The target is a thioredoxin domain-containing protein from Alphaproteobacteria.

Target sequence: MMRVPMMLHRISRALGGAVFGLLATIAVAGPAYAGPAALDLGAYRGKVVLVDFWASWCGPCKQSFPFMQGLAARHPADDLVVLTVNVDRQRPQADAFLRQVRSTLPVVWDQQGDIARTWKVADMPTSLVFGRDGKMRFRHQGFFPGKTAEYEAHIAQLLRER

Starting binder sequence: NEEEDELDKALWKEHLKRVEAALQFAKRMGNKKNILKTLIELVIDYRELEDFYPKVAEILKPRVKKIIKFYIGVIKQ

Predicted starting complex, target first:
């Protein structure tokens, strides 16, 4: 029966294309998540940094993780850092997503949404790419499997700098 | 059949959780355009559910209406 593929296909497009982007809640979590309003990119000076914003409710985000894991595996950590920023309000949903995509990439928890707000991230997924000097050079809104060569070319360009 | 209806209901309940999470994020970001677009797609998805699985659609109708009503109110603010 084609019902599940059809509904799942449309749901994924809705969440990926149009639906983005939702809410932090007022977390009552522990005080430790009162939270950085910014990424500490100074810690990565000298390295190219890919920062990917994702959520468990984001269908297209499942497609971006194999790409990012491949990048991290192909480049030395002295050259490329791949960070992921999660905007889910609740960890269990994010944890289930990570198990499903089998990711070991670092996660910065942005339950309040302050990092997403600082970088004006409304669409999921969104990747920000920073050069070795810490300046943002590329913003990739959405994830399109047909554009992975372009995404890799941007990374390679920044890696060749120095 | 009844087993298919229960699976479809469970799948749609998970879909609604994801739609609500997406709407909550768009609201927090102040992104009324994304709220509206998400609501339109929810209506389209719900109409497809009604056409193909009317029993499941009837069960979920109060929740879908509540979501739409609330977020229409957010857009109008």
């Amino acid at each position: 029966m084609m019902r599940v593929p059809m509904m799942l296909h449309r749901i994924s497009r809705a969440l990926g294309g149009a639906v983005f982007g939702l809410l932090a809640t007022i977390a009552v979590a522990g005080p430790a998540y009162a939270g950085p309003a910014a990424l500490d990119l100074g810690a990565y000076r000298g390295k190219v940094v890919l920062v990917d914003f994702w959520a468990s409710w984001c269908g297209p985000c499942k497609q971006s993780f194999p790409f990012m894991q491949g990048l991290a595996a192909r480049h030395p950590a002295d050259d490329l850092v791949v960070l992921t920023v999660n905007v889910d309000r609740q960890r269990p949903q994010a944890d289930a997503f990570l198990r499903q995509v089998r990711s070991t990439l670092p996660v910065v928890w942005d339950q309040q949404g302050d990092i997403a707000r600082t970088w004006k991230v409304a669409d999921m997924p969104t990747s920000l790419v920073f050069g070795r000097d810490g300046k943002m050079r590329f913003r990739h809104q959405g994830f399109f499997p047909g554009k992975t060569a372009e995404y890799e070319a941007h990374i390679a360009q920044l890696l060749r700098e120095r | 059949n009844e087993e298919e209806d229960e699976l479809d209901k469970a799948l749609w309940k998970e879909h609604l959780k994801r739609v609500e999470a997406a709407l909550q994020f768009a609201k927090r970001m102040g992104n009324k355009k994304n709220i509206l677009k998400t609501l339109i797609e929810l209506v389209i998805d719900y109409r497809e559910l009604e056409d193909f699985y009317p029993k499941v659609a009837e069960i979920l109708k109060p929740r879908v209406k509540k979501i739409i009503k609330f977020y229409i109110g957010v857009i109008k603010q």

Every structure and binding outcome below is a prediction from a modeled interface, not a measurement.

## Round 1: Q24F and A26H

When Q24F and A26H were modeled together in helix 1, the stability of the complex was essentially unaffected. Binder Q24 had only grazed target R89, whereas F24 packed against it, and H26 reached target W57 where alanine had made no steady contact. The binder shifted, however, and its E48 left target M6. Gains and losses may have canceled, and the starting design remained the incumbent.

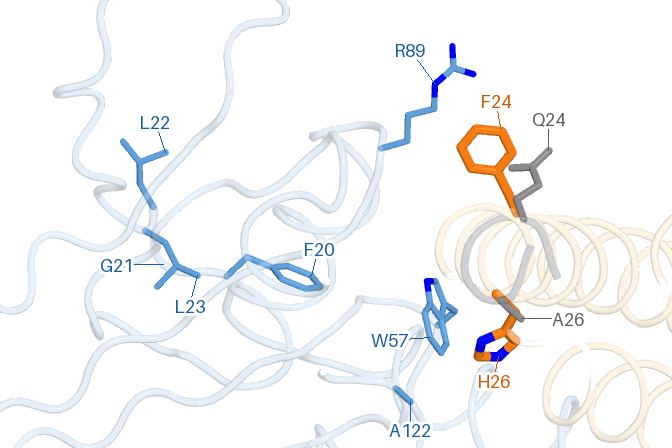
Q24F and A26H near target W57, R89 and A122, with old side chains in gray, new ones in orange and target residues in blue. In every panel, a dashed line is a polar contact in that particular model; the text counts only contacts that most of the models share.

## Round 2: Q24V

Mutant Q24V showed diminished predicted binding. The glutamine had barely met target R89, yet with valine the binder could not be placed reliably. So light a contact explains little, though a β-branched residue may have suited helix 1 less well. Q24 was retained.

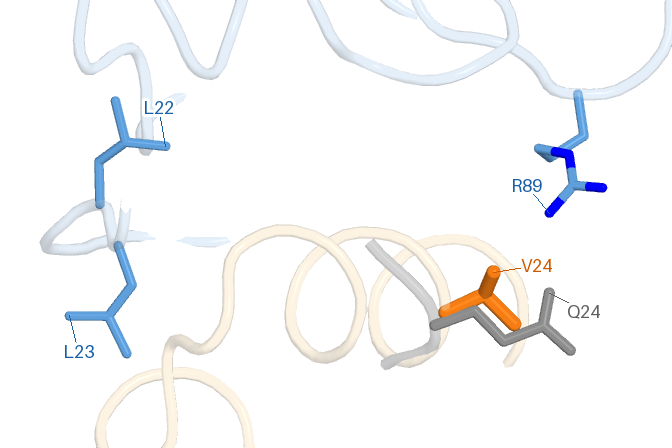
Q24V with target L22, L23 and R89.

## Round 3: N34S

The helix 2 edit N34S strengthened the predicted interaction with the target. Serine kept the hydrogen bond that asparagine had made to target D123. The pose shifted, bringing binder M29 and N31 against target A122 while binder F25 left target A116. The shorter side chain probably allowed a closer approach to this target loop, and the variant became the incumbent.

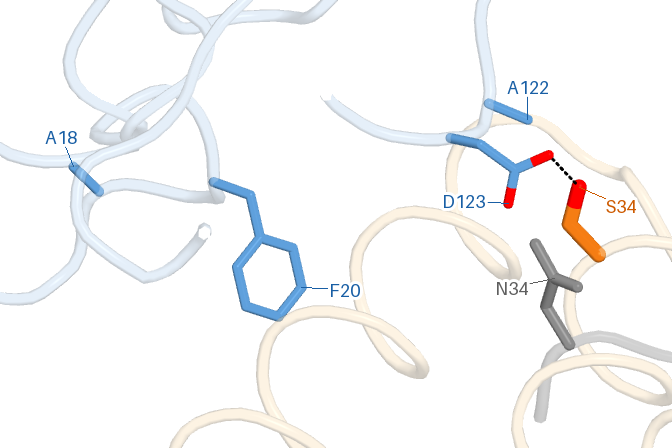
N34S beside target A122 and D123.

## Round 4: K37N

When K37N was modeled in helix 2, the complex was greatly destabilized. Lysine had brushed target D123, while asparagine made no steady contact. In the altered pose binder Y53 gained target M7, but binder S34 lost its hydrogen bond to D123 and binder F25 lost target A122. The lysine, which was kept, may have attracted the aspartate even without close packing.

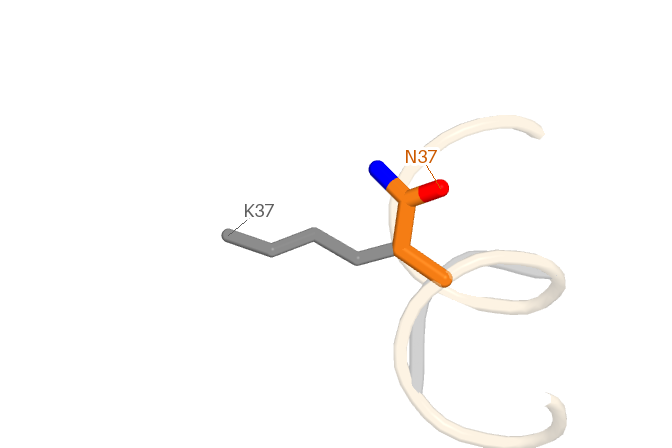
K37N, with the old binder laid onto the new pose and no target residue near enough to draw.

## Round 5: M29Y

In mutant M29Y, predicted binding was sharply diminished. From helix 1, methionine had lain against target A116, R117 and A122, whereas the tyrosine variant found no dependable pose. A rigid ring probably could not follow a surface that a flexible chain had fitted. The incumbent stood.

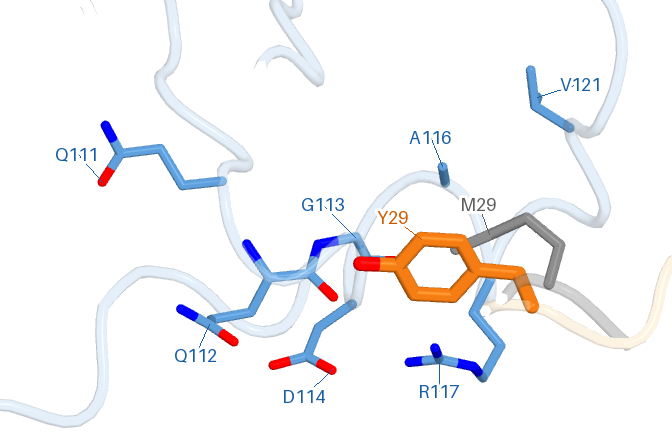
M29Y laid onto the earlier pose, near target G113, A116 and R117.

## Round 6: F25Y

The effect of F25Y in helix 1 was to weaken the predicted interaction. Both rings packed against target W57, V87, A122 and M124, and tyrosine added a hydrogen bond to the backbone of target V121. Elsewhere, binder M29 lost target A122 and binder S34 lost its bond to target D123. Accommodating the hydroxyl apparently cost more than the new bond returned, so F25 stayed.

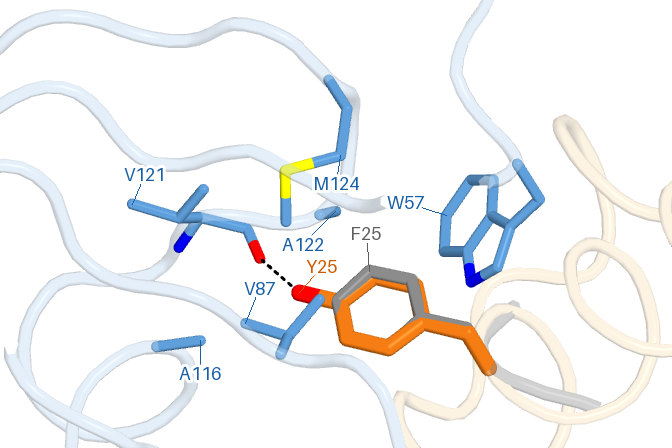
F25Y among target W57, V87, V121, A122 and M124, with the old binder laid onto the new pose.

## Round 7: V43I

Modeling V43I left the complex about as stable as before. Neither side chain at this helix 2 position made steady contact with the target. A shift brought binder F25 onto target A116 and binder Y53 onto target M7, but without evident benefit, and the edit was not carried forward.

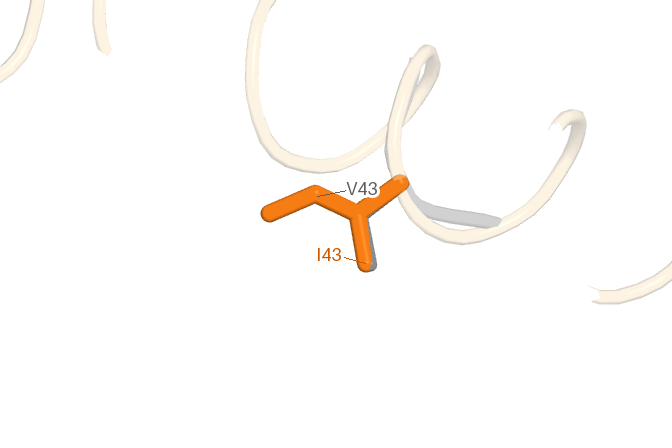
V43I, with the old binder laid onto the new pose and no target residue within drawing range.

## Round 8: A22G

Mutant A22G had reduced predicted binding. The alanine in helix 1 had rested on target W57, which glycine scarcely reached, and as the pose moved, binder M29 lost target A116 and A122. Removing the methyl group probably sacrificed both packing and helix stability. Alanine was retained.

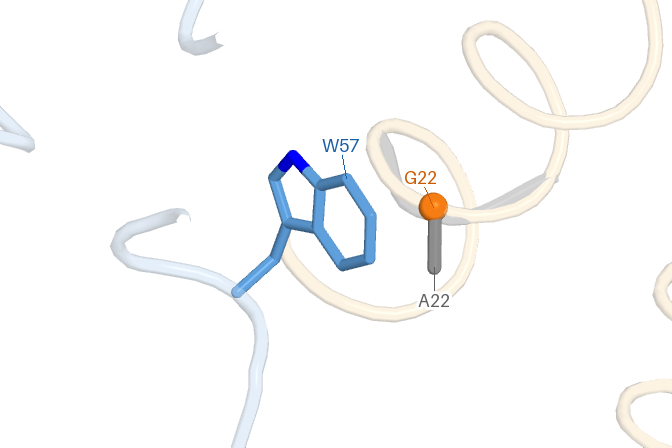
A22G beside target W57, with the old binder laid onto the new pose.

## Round 9: M29D and N31L

Together, M29D and N31L greatly weakened the predicted interaction. Binder M29 had covered target A116, R117 and A122, and N31, in the binder's loop, had also met A122. The variant had no credible pose and was dropped. A short, charged aspartate would be a poor substitute for methionine's nonpolar packing, but the two effects could not be separated.

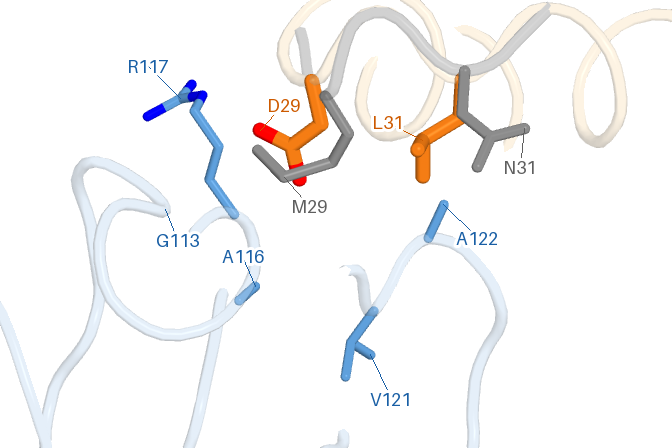
M29D and N31L laid onto the earlier pose, near target A116, R117 and A122.

## Round 10: A22W

When A22W was modeled, the complex was severely destabilized. Alanine had fitted against target W57, but with tryptophan no reliable arrangement emerged. Taken with the glycine result, this suggested a space that suited a methyl group and had no room for an indole. The incumbent was unchanged.

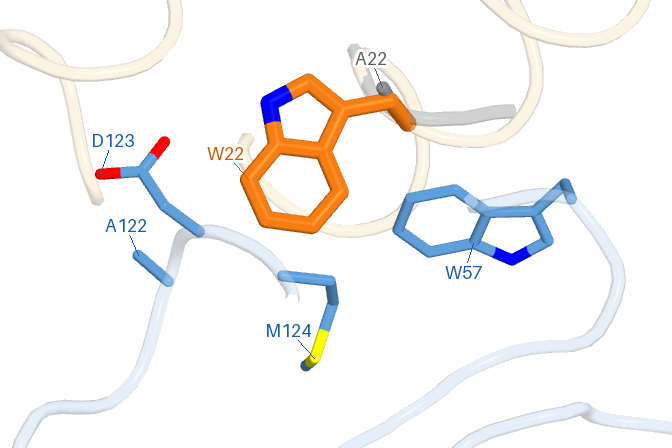
A22W laid onto the earlier pose, near target W57, A122, D123 and M124.

## Round 11: A21T

For mutant A21T, predicted binding fell steeply. This neighboring helix 1 alanine had also packed against target W57, and the threonine variant could not be positioned with confidence. Its branched, polar side chain may have crowded the contact or strained the helix, and A21 was kept.

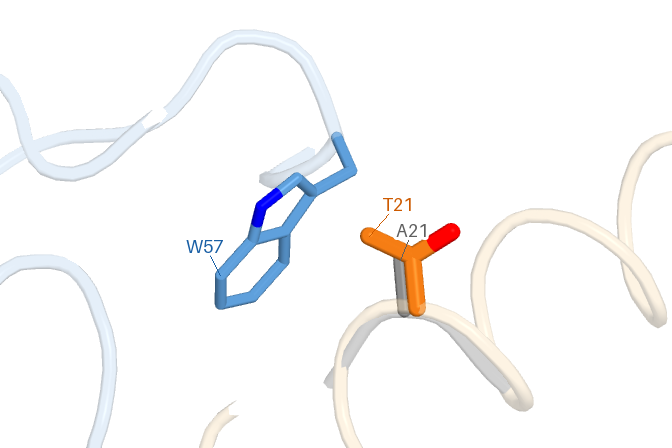
A21T next to target W57.

## Round 12: R18N

The helix 1 edit R18N strengthened the modeled interaction. Asparagine packed against target W57 just as arginine had, and binder F25 regained target A116. A shorter, neutral residue may have let the helix settle more comfortably around the tryptophan. The new incumbent carried R18N and N34S.

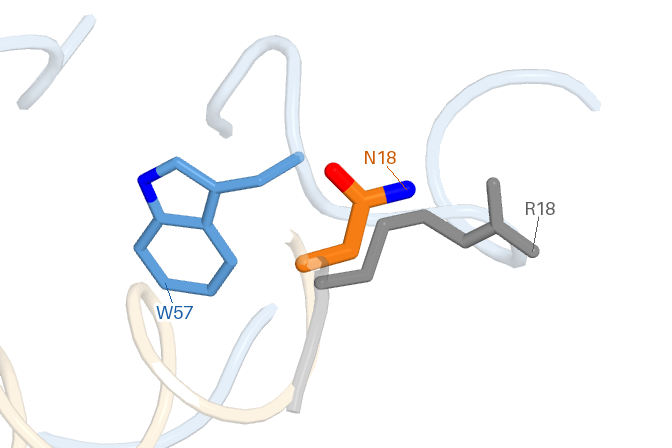
R18N next to target W57.

## Round 13: A21T with N18 present

When A21T was modeled on the new incumbent, the complex was destabilized, though less severely than in round 11. This time threonine kept alanine's contact with target W57, in a shifted pose that brought binder Y53 onto target M7. The contacts alone did not explain the loss, but alanine had now been preferred in both backgrounds, and it stayed.

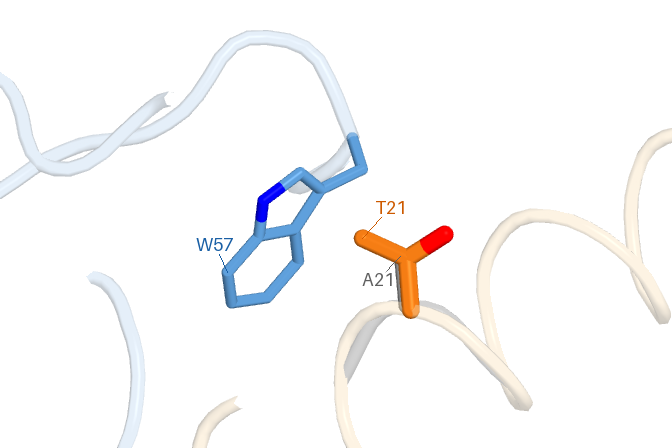
A21T and target W57, with the old binder laid onto the new pose.

## Round 14: M29E and S34E

The double mutant M29E and S34E showed greatly diminished predicted binding. Binder M29 had spanned target G113, A116, R117 and A122, while binder S34 had touched A122 and hydrogen-bonded to target D123. With both glutamates, no trustworthy pose was found and the pair was discarded. Lost nonpolar packing and repulsion from D123 were both plausible causes, but neither edit was tested alone.

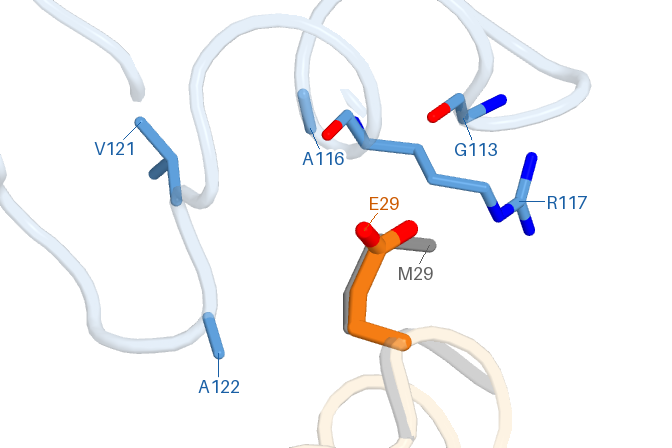
M29E laid onto the earlier pose, near target G113, A116, R117 and A122.

## Round 15: D8V and N31S

In combination, D8V and N31S strengthened the predicted interaction. Binder D8, in helix 1, had formed a salt bridge with target R3 in the starting design but by now had no steady partner. Valine in its place packed against target L8. In the binder's loop, S31 only skimmed target A122, where N31 had packed, and the shifted pose added packing between binder S34 and target D123. The new hydrophobic contact, the smaller loop residue or both could have helped, and both edits entered the incumbent.

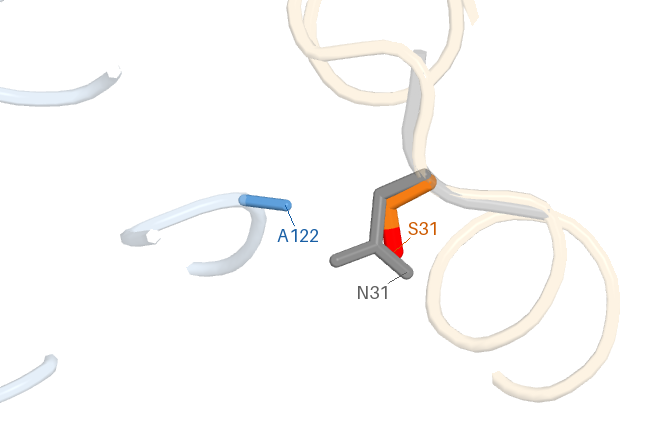
N31S beside target A122, with the old binder laid onto the new pose.

## Round 16: F25Y in a new background

When F25Y was modeled again, the complex was destabilized. Tyrosine once more bonded to the backbone of target V121, and its packing traded target A116 for V121. Binder M29 lost target G113, and binder S34 lost its packing on target D123. As in round 6, the hydroxyl seemed to disturb neighboring contacts, and phenylalanine was retained.

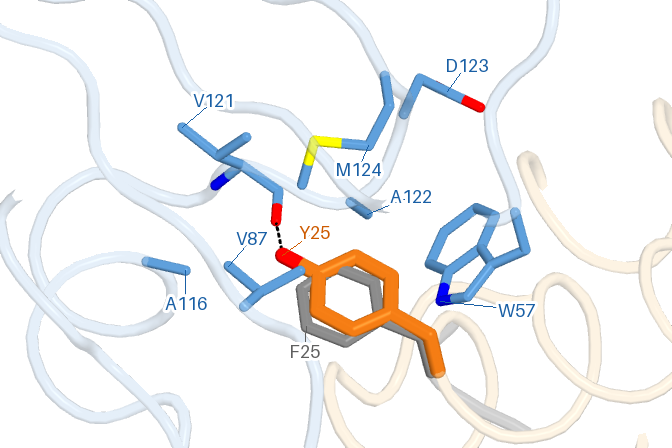
F25Y among target W57, V87, A116, V121, A122 and M124.

## Round 17: A26I and L49Y

With A26I and L49Y, predicted binding was diminished. In helix 1, I26 packed against target A122, which alanine had hardly touched. In helix 2, Y49 met target M7 as leucine had. The binder moved, and its S34 lost packing on target A122 and D123. Added bulk at either position may have displaced it, and neither edit was kept.

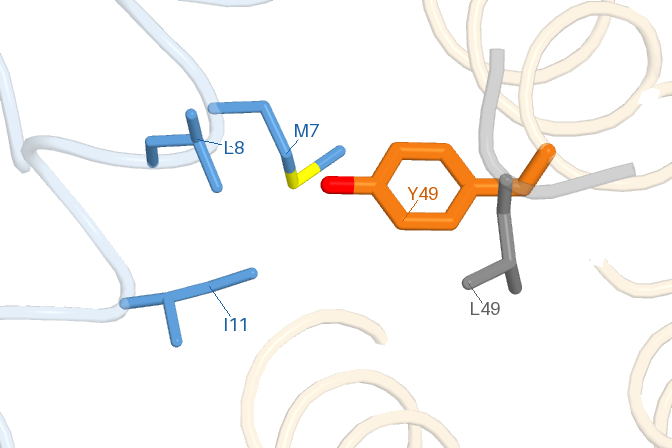
L49Y with target M7, L8 and I11.

## Round 18: S31Y

The loop edit S31Y greatly weakened the predicted interaction. Serine had made only glancing contact with target A122, and tyrosine left the binder without a convincing pose. There was probably too little room for a ring so near the target loop, and S31 remained.

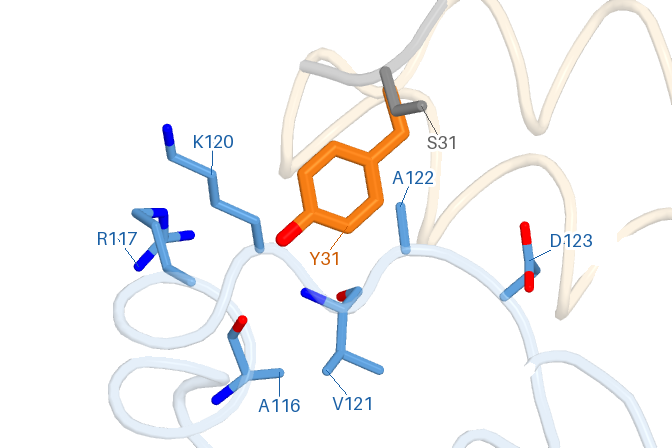
S31Y laid onto the earlier pose, near target K120, V121, A122 and D123.

## Round 19: E14K

When E14K was modeled in helix 1, the complex was essentially unaffected. Glutamate and lysine both lay against target L15, suggesting that the contact depended on their aliphatic stems more than on charge. The incumbent kept E14.

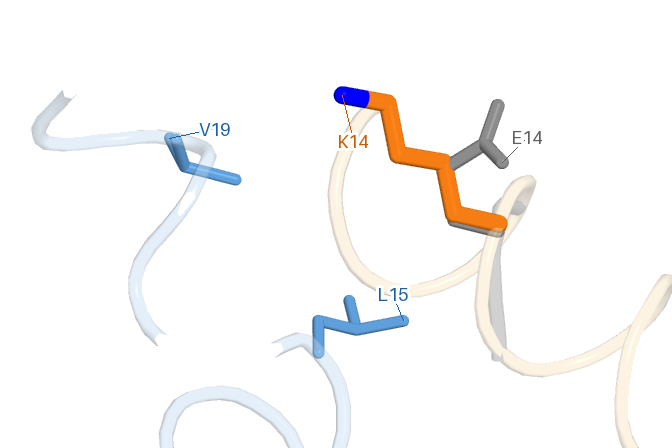
E14K with target L15 and V19.

## What the target asks of a binder

The best design was the incumbent from round 15, carrying D8V, R18N, N31S and N34S. Its predicted binding was far better than that of the starting design, and its interface was modeled with confidence.

Final binder sequence: NEEEDELVKALWKEHLKNVEAALQFAKRMGSKKSILKTLIELVIDYRELEDFYPKVAEILKPRVKKIIKFYIGVIKQ

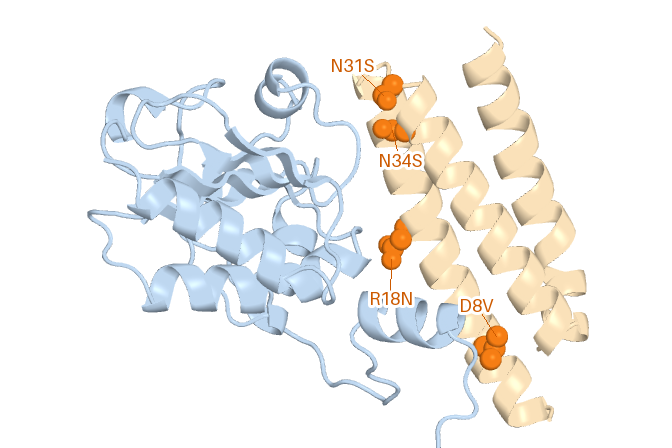
The final complex, with the target in pale blue, the binder in pale orange and side chains that differ from the start as orange spheres.

The predictions favored a helix fitted closely around target W57, with alanines at binder positions 21 and 22 and asparagine over arginine at 18. They favored phenylalanine at 25 for the nonpolar patch of target W57, V87, A116, A122 and M124, and a flexible methionine at 29 across target G113, A116, R117 and A122. Beside target D123, the preference was for a small hydrogen-bonding serine at binder position 34 and lysine over asparagine at 37.

Near the target's N-terminus, the favored design placed its hydrophobic V8, W12, L49, F52 and Y53 over target P5, M7, L8 and I11. Binder D45 formed a salt bridge with target R10, and binder E48 hydrogen-bonded to the backbone of target M6 and M7. None of these binder positions was varied alone, and V8 was favored only in company with S31.

The predictions disfavored glycine or tryptophan at binder position 22, threonine at 21, valine at 24, tyrosine at 25, 29 or 31, and the paired edits that put an acid at 29. Around target W57 and the loop bearing A122 and D123, they generally preferred a compact, close fit to added bulk or an extra hydrogen bond.